The target was an AIG2 family protein from Alicyclobacillus: MIYFAYGSCMNERDFRRTCPAAHMLCEDAILFGHRLAFNGYSAHRNGGVANIVPARGHTVHGVLWWVPDREVKRLDRREGAPHVYRRLFVFVRCAGEWEEAETYVLVHPLPYEIAPSDEYARIILGGIVNPTYRRRVEQHIARLREEDIHGTAITA

The starting binder was a nanobody, numbered sequentially along its chain: QVQLQESGGGLVQAGGSLRLSCAKSGRTDGISTSGWFRQAPGKEREFVAAIRKKDDRTNYADSVKGRFTILRDKGMNTAYLQMNSLEPEDTAVYYCAAYDRKLNGAPSKQFWGQGTQVTVSS

Predicted starting complex, target first:
């Protein structure tokens, strides 16, 4: 399976806990026409969880993994597929070439975002190699945290 | 080893329809996915639509969802892009793409057509 990770699975140390035999194909792959959103909730993660949503003119950066067939079930289980997240094939750009990949999207996204936990955010940010994109994600998370503190962003 | 030939491009008024065709020849039995990309003047080539052979799953760029439909024949020898409700922003050279997806970290083998011009006038 060629897998596009845009959340905690971008973090190599964290991802290898699930897929130890995975091989990194690309450290900075770009998904066009989408944006990162924290429009799911996980009690296990104690906060908002990453998703991608269609957004014309926007991009999501992530990591391409090759996952051996024997480990694909472990990845599906981690993602709660097909009930929590579902598989979607996408085309991403890496080093000037287009690659077909599988990714995961929320089956039932919320109409609003919830700030990720500090731990989950640190894992995500630690997996981002593009400094401009990392800063953009940092600022996005910071806005969500500020909204949660003031109690104004509970609804979209 | 795989040759792609697009056809069906042309000039159309806004709101009109076109159907693009992509005929594949040569060693086509290894093709796992067929897709359409487009390039407007001064812009990068962008993804439009794709269909997978194994399960007929489709994916569309958000800008074309509900307006464009990708279809294929048996064996992926011909792919089609039905384009409805065309807008001036759809004006581009449209490229057919075919993919022979590799395992074990090897890059996918990519094949491209020569392109067909689609021009949408207001």
């Amino acid at each position: 399976m060629i897998y596009f990770a845009y959340g905690s699975c971008m973090n190599e140390r964290d991802f290898r806990r699930t897929c130890p035999a995975a091989h990194m194909l690309c450290e900075d792959a770009i998904l066009f026409g989408h944006r990162l959103a924290f429009n799911g909730y996980s009690a296990h993660r104690n906060g908002g969880v990453a998703n991608i949503v269609p957004a014309r003119g926007h991009t999501v950066h992530g990591v391409l993994w090759w996952v051996p067939d024997r480990e694909v079930k472990r990845l599906d289980r981690r993602e709660g597929a097909p009930h929590v997240y579902r598989r979607l094939f996408v085309f991403v750009r890496c080093a000037g070439e287009w690659e077909e990949a599988e990714t995961y999207v929320l089956v039932h996204p919320l109409p609003y975002e919830i700030a990720p936990s500090d731990e989950y955010a640190r894992i995500i940010l630690g997996g981002i190699v593009n400094p401009t994109y990392r800063r953009r994600v940092e600022q996005h998370i910071a806005r969500l945290r500020e909204e949660d503190i003031h109690g104004t962003a509970i609804t979209a | 080893q795989v040759q792609l030939q697009e056809s069906g491009g042309g000039l159309v008024q806004a709101g009109g329809s076109l159907r693009l065709s992509c005929a594949k020849s040569g060693r086509t039995d290894g093709i796992s996915t067929s897709g359409w990309f487009r390039q407007a003047p001064g812009k990068e080539r962008e993804f439009v639509a794709a269909i997978r052979k194994k399960d007929d799953r489709t994916n569309y760029a958000d800008s074309v969802k509900g307006r464009f439909t990708i279809l294929r024949d048996k064996g992926m020898n011909t792919a089609y892009l039905q384009m409805n409700s065309l807008e001036p922003e759809d004006t581009a050279v449209y490229y057919c793409a075919a993919y022979d997806r590799k395992l074990n970290g090897a890059p996918s083998k990519q094949f491209w057509g020569q392109g067909t011009q689609v021009t949408v006038s207001s």

All structures and effects described here were predicted by computation, not measured.

The first mutant carried isoleucine in place of Ala50, leucine in place of Ile51 and threonine in place of Arg101. In CDR2, Ala50 had rested on the target's Phe89 and Phe91, while Ile51 grazed Phe89. In CDR3, Arg101 had touched the target's Ile2 and formed a salt bridge with Glu100. The predicted effect was strongly negative, and the mutant was dropped. No reliable complex emerged; crowding at position 50 or loss of the salt bridge may have contributed.

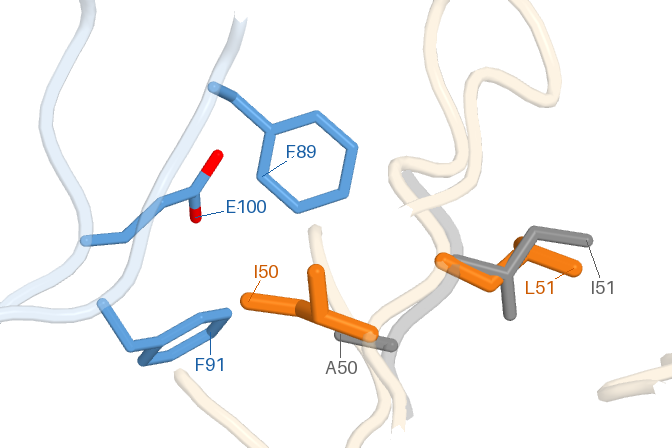
Isoleucine 50 and leucine 51 overlaid on the parent's pose near target Phe89, Phe91 and Glu100, with old side chains gray, new ones orange and target residues blue. Each close-up shows one of several predicted models, with close polar atoms joined by dashes; the text counts only contacts that most of the models share.

Next came arginine in place of Tyr99, a CDR3 residue lying against the target's Phe91. This had a large negative predicted effect, so tyrosine stayed. The mutant could not be placed confidently on the target, probably because a charged group is costly to bury against an aromatic surface.

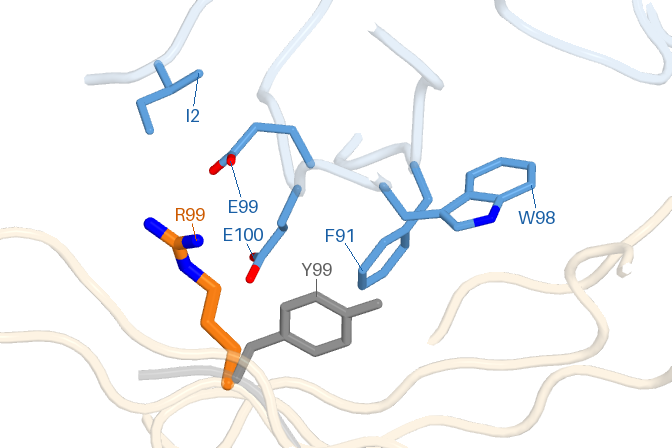
Arginine in place of Tyr99, overlaid on the parent's pose near target Ile2, Phe91, Trp98, Glu99 and Glu100.

Glutamate was put in place of Ser108, which hydrogen-bonded from CDR3 to the target's Glu99. The predicted effect was neutral, and the parent was retained. The new carboxylate sat near the like charges of the target's Glu99 and Glu100, and the contacts did not explain why this was tolerated.

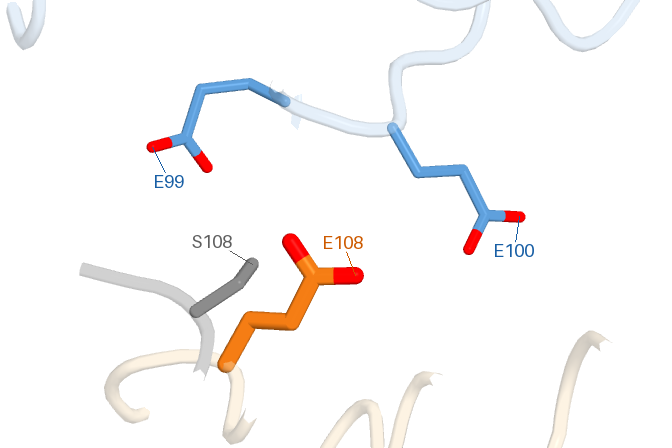
Glutamate in place of Ser108, with target Glu99 and Glu100.

Leucine in place of Ile51, the residue grazing the target's Phe89, was then tried alone. Its predicted effect was negligible, and it was not kept. Leucine made no lasting target contact, although the binder's Phe47 gained one with the target's Trp98. The first mutant's loss therefore probably involved position 50 or 101.

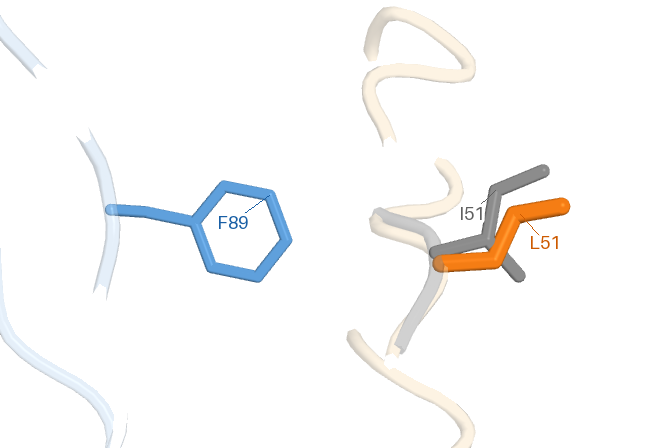
Leucine in place of Ile51, with target Phe89.

Another mutant had phenylalanine in place of Tyr99, the ring against the target's Phe91. The predicted effect was strongly positive, and this became the parent. Phe99 contacted both Phe91 and Trp98 of the target, and the binder's Arg101 gained a salt bridge to Glu102. With the arginine result, this suggested a site suited to a nonpolar ring, where even a hydroxyl was a burden.

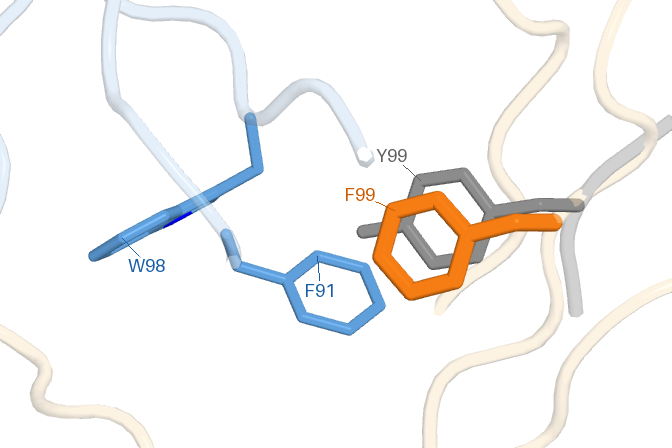
Phenylalanine in place of Tyr99, with target Phe91 and Trp98.

Tryptophan in place of Arg57 was combined with alanine in place of Gly105 and asparagine in place of Ser108. Arg57, in CDR2, had been near the target's like-charged Arg86. In CDR3, Gly105 had brushed the target's Leu25 and Trp66, and Ser108 had hydrogen-bonded to Glu99 through both backbone and side chain. Together they had a large negative predicted effect and were discarded. Trp57 only skimmed the target's Phe89, Ala105 lost contact, and Asn108 made no hydrogen bonds to the target. Arg101 also lost its bridge to the target's Glu102. The CDR3 loop may have shifted, but no single mutation could be blamed.

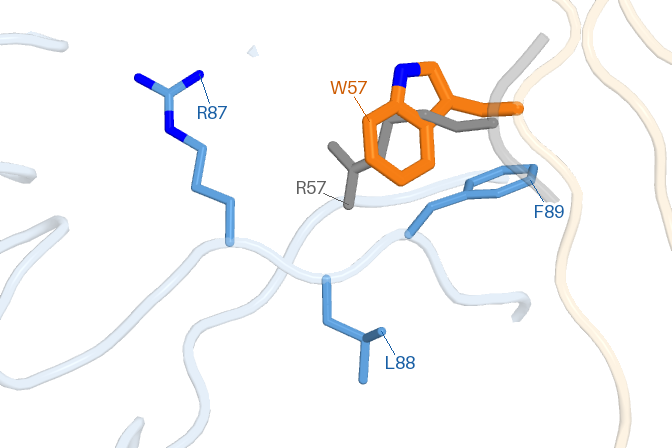
Tryptophan in place of Arg57, with target Arg87, Leu88 and Phe89.

Leucine was introduced in place of Pro107, a CDR3 residue in faint contact with the target's Glu99. With a positive predicted effect, this mutant became the parent. Leu107 packed against the target's Leu25 and Glu99, and Arg101 against its Ile2. The longer nonpolar side chain probably covered surface that proline could not reach, outweighing the loss of Arg101's bridge to Glu102 and of the binder's Leu103 backbone bond to the target's Trp66.

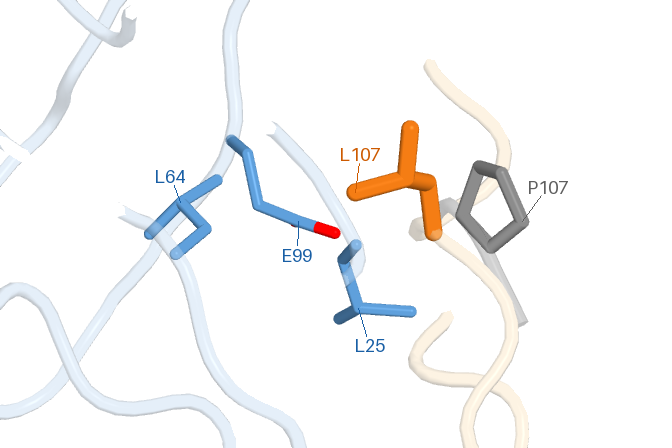
Leucine in place of Pro107, with target Leu25, Leu64 and Glu99.

The next mutation was lysine in place of Gln110, in CDR3. The glutamine had lain against the target's Glu97, hydrogen-bonding to it and to the Trp98 backbone. The predicted effect was neutral, leaving the parent unchanged. Lysine packed against the target's Trp98 and Glu99 and formed a salt bridge with the latter. That gain apparently balanced the lost hydrogen bonds and the loss of the binder's Thr33 and Arg52 interactions with Phe91 and, by salt bridge, Glu100, respectively.

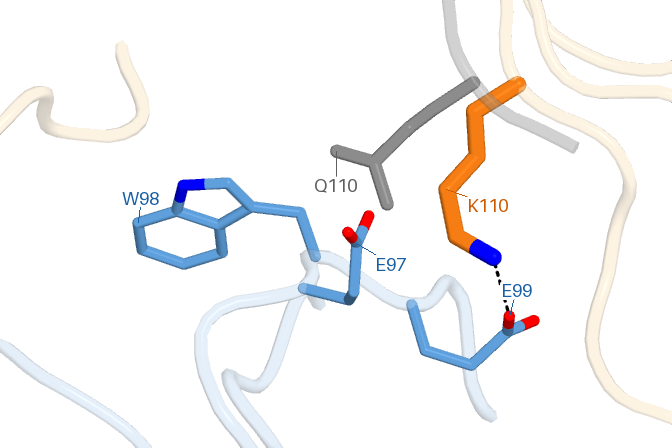
Lysine in place of Gln110, with target Glu97, Trp98 and Glu99.

Threonine was tried in place of Arg57, which in this parent only brushed the target's Phe89. There was no appreciable predicted effect, and arginine remained. Threonine sat more closely against Phe89, while the binder's Arg101 left the target's Ile2. Position 57 seemed not to need its charge.

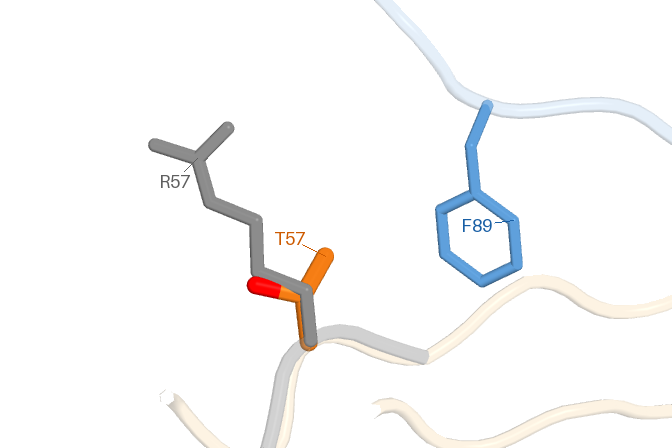
Threonine in place of Arg57, with target Phe89.

Threonine in place of Arg57 was then joined by threonine in place of Ser32 and serine in place of Ala106. Ser32, in CDR1, had no regular target contact, and Ala106, in CDR3, grazed the target's Ile2. Again the predicted effect was neutral, and nothing was adopted. Thr57 met the target's Phe89, the binder's Thr33 slipped off Phe91, and the other substituted positions remained peripheral.

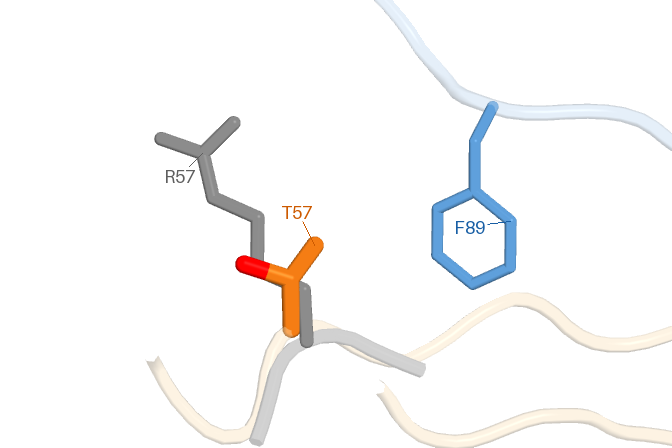
Threonine in place of Arg57 in the combined mutant, with target Phe89.

A further mutant had threonine in place of Ser32, serine in place of Thr33 and lysine in place of Gln110. Ser32 had been clear of the target, while Gln110 had bonded to its Glu97 and Trp98. Thr33, in CDR1, had packed against the target's Phe91 and Glu100 and hydrogen-bonded to Glu100. The predicted effect was negative, so the parent stood. Ser33 kept the hydrogen bond but not the packing, Lys110 paired with the target's Glu99, and several other contacts rearranged. The missing methyl group at position 33 may have mattered, but it was not tested alone.

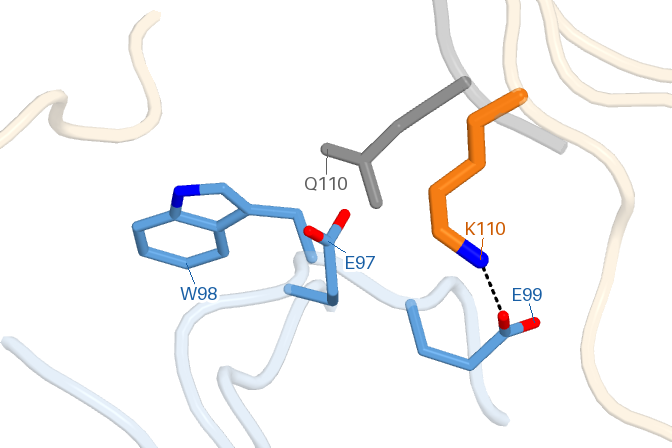
Lysine in place of Gln110 in the combined mutant, with target Glu97, Trp98 and Glu99.

Leucine in place of Arg52, methionine in place of Arg57 and tyrosine in place of Arg101 were tested together. Arg52, in CDR2, had lain against the target's Phe89 and formed salt bridges with Glu100 and Glu102. Arg57 had brushed Phe89, and Arg101 had touched Ile2 and paired with Glu100. A strongly negative predicted effect ruled this mutant out. Leu52 and Met57 packed against the target's Phe89, but the binder's Ala50 and Asn59 no longer did, and Tyr101 had no steady partner. Leaving the target's glutamates without their positive partners was a likely cause.

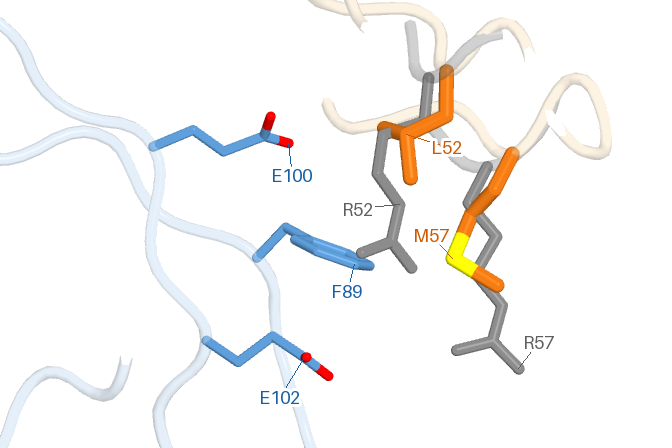
Leucine in place of Arg52 and methionine in place of Arg57, with target Phe89, Glu100 and Glu102.

Threonine in place of Ser32, which lay clear of the target, was also tested alone. Its predicted effect was negligible, and it was not retained. Threonine likewise found no partner. The binder's Arg101 gained a bridge to the target's Glu99 and Thr33 left Phe91, changes that perhaps offset each other.

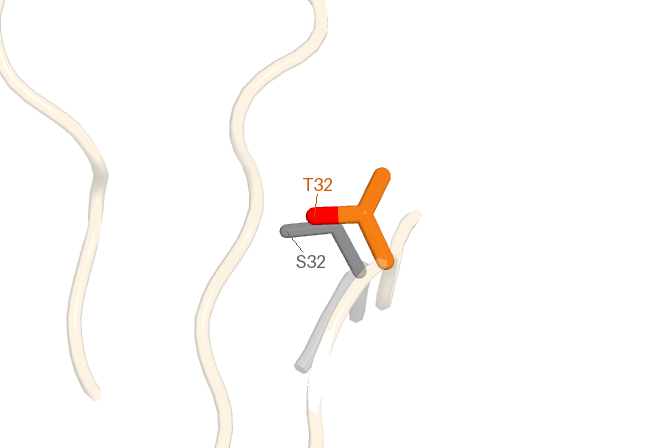
Threonine in place of Ser32, with no target residue close enough to draw.

Serine alone was put in place of Ala106, beside the target's Ile2. The parent stayed, since the predicted effect was neutral. Serine also just grazed Ile2, its hydroxyl apparently finding nothing to bond with.

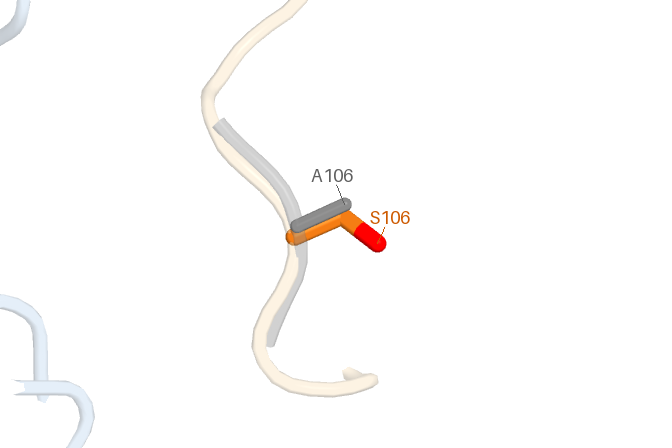
Serine in place of Ala106, with no target residue close enough to draw.

Serine in place of Ala106 was next combined with asparagine in place of Ser108 and lysine in place of Gln110. The old residues had, respectively, grazed the target's Ile2, bonded to Glu99, and bonded to Glu97 and Trp98. This combination had a positive predicted effect and became the parent. Asn108 kept the backbone bond to the target's Glu99, packed against Glu100 and bonded to its backbone. Lys110 formed a salt bridge with Glu99, and Ser106 brushed Ile2, Leu25 and Trp66. Some contacts were lost, including Arg52's bridge to the target's Glu100. Ser106 and Lys110 had each been neutral alone, while Asn108 had appeared in a much poorer mutant, so the gain may have depended on their combination.

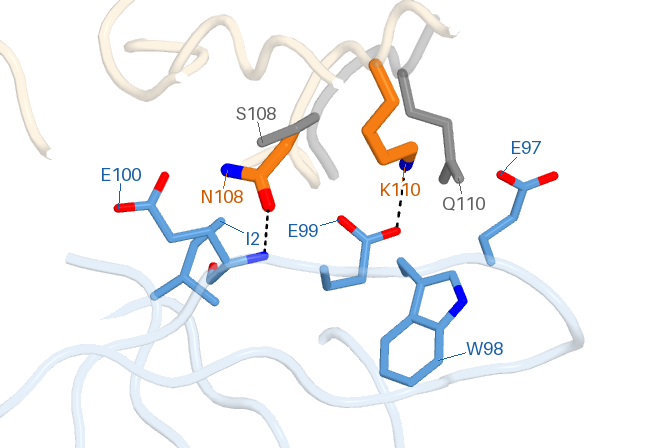
Lysine in place of Gln110 and asparagine in place of Ser108, with target Ile2, Glu97, Trp98, Glu99 and Glu100.

Another mutant carried serine in place of Thr33, serine in place of Lys54 and glycine in place of Lys102. Thr33 now packed against and bonded to only the target's Glu100. Lys54, in CDR2, had no steady contact, and Lys102, in CDR3, skimmed the target's Trp66. The predicted effect was neutral, and the parent was kept. Ser33 retained the hydrogen bond, Ser54 and Gly102 stayed clear of the target, and the binder's Ser32 gained a bond to Glu100, possibly compensating for the lost packing.

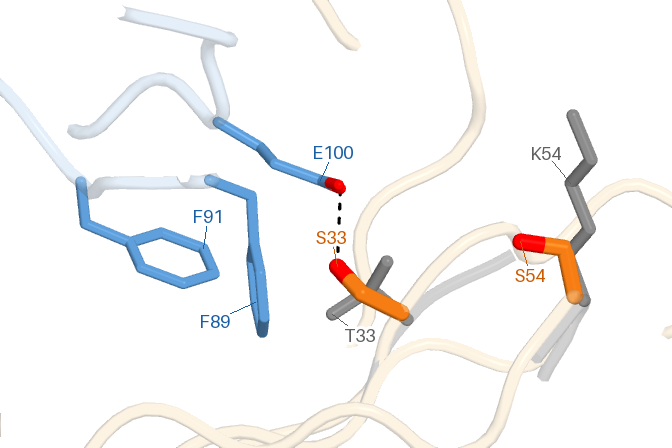
Serine in place of Thr33 and of Lys54, with target Phe89, Phe91 and Glu100.

The best design carried Phe99, Ser106, Leu107, Asn108 and Lys110, all in CDR3, with a large positive predicted effect relative to the start and a confidently modelled interface.

Its sequence was: QVQLQESGGGLVQAGGSLRLSCAKSGRTDGISTSGWFRQAPGKEREFVAAIRKKDDRTNYADSVKGRFTILRDKGMNTAYLQMNSLEPEDTAVYYCAAFDRKLNGSLNKKFWGQGTQVTVSS

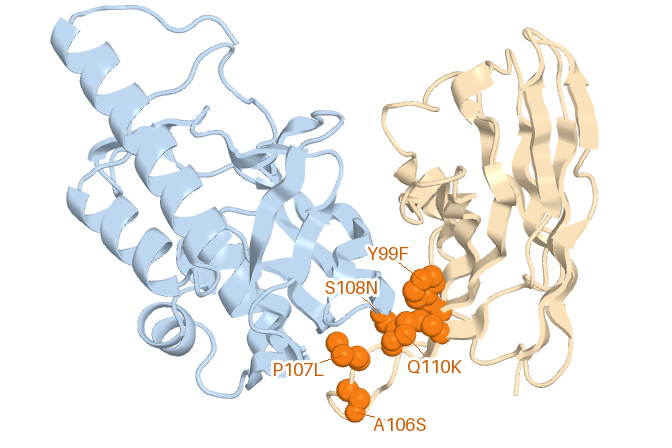
The final complex, with the target pale blue, the binder pale orange and side chains that differ from the start as orange spheres.

The predictions favored nonpolar cover for the target's strand residues Phe89, Phe91 and Trp98, supplied by the binder's Ala50 and Phe99 and framework Phe37, Phe47 and Trp112. The clearest preferences were phenylalanine over tyrosine or arginine at binder position 99, and leucine over proline at 107, reaching the target's Leu25. Around this core, they favored polar or positive partners for the target's glutamates: Thr33 and Asn108 at Glu100, Lys110 at Glu99, and Arg52 at Glu102. The binder's Asn59 bonded to the Phe89 backbone, and its Glu44 paired with the target's Arg93. Binder positions 32, 51, 57 and 106 tolerated the modest substitutions tried singly. The predictions argued against a charge at position 99 and, less certainly because these came only in combinations, against enlarging Ala50 or removing Arg52 and Arg101.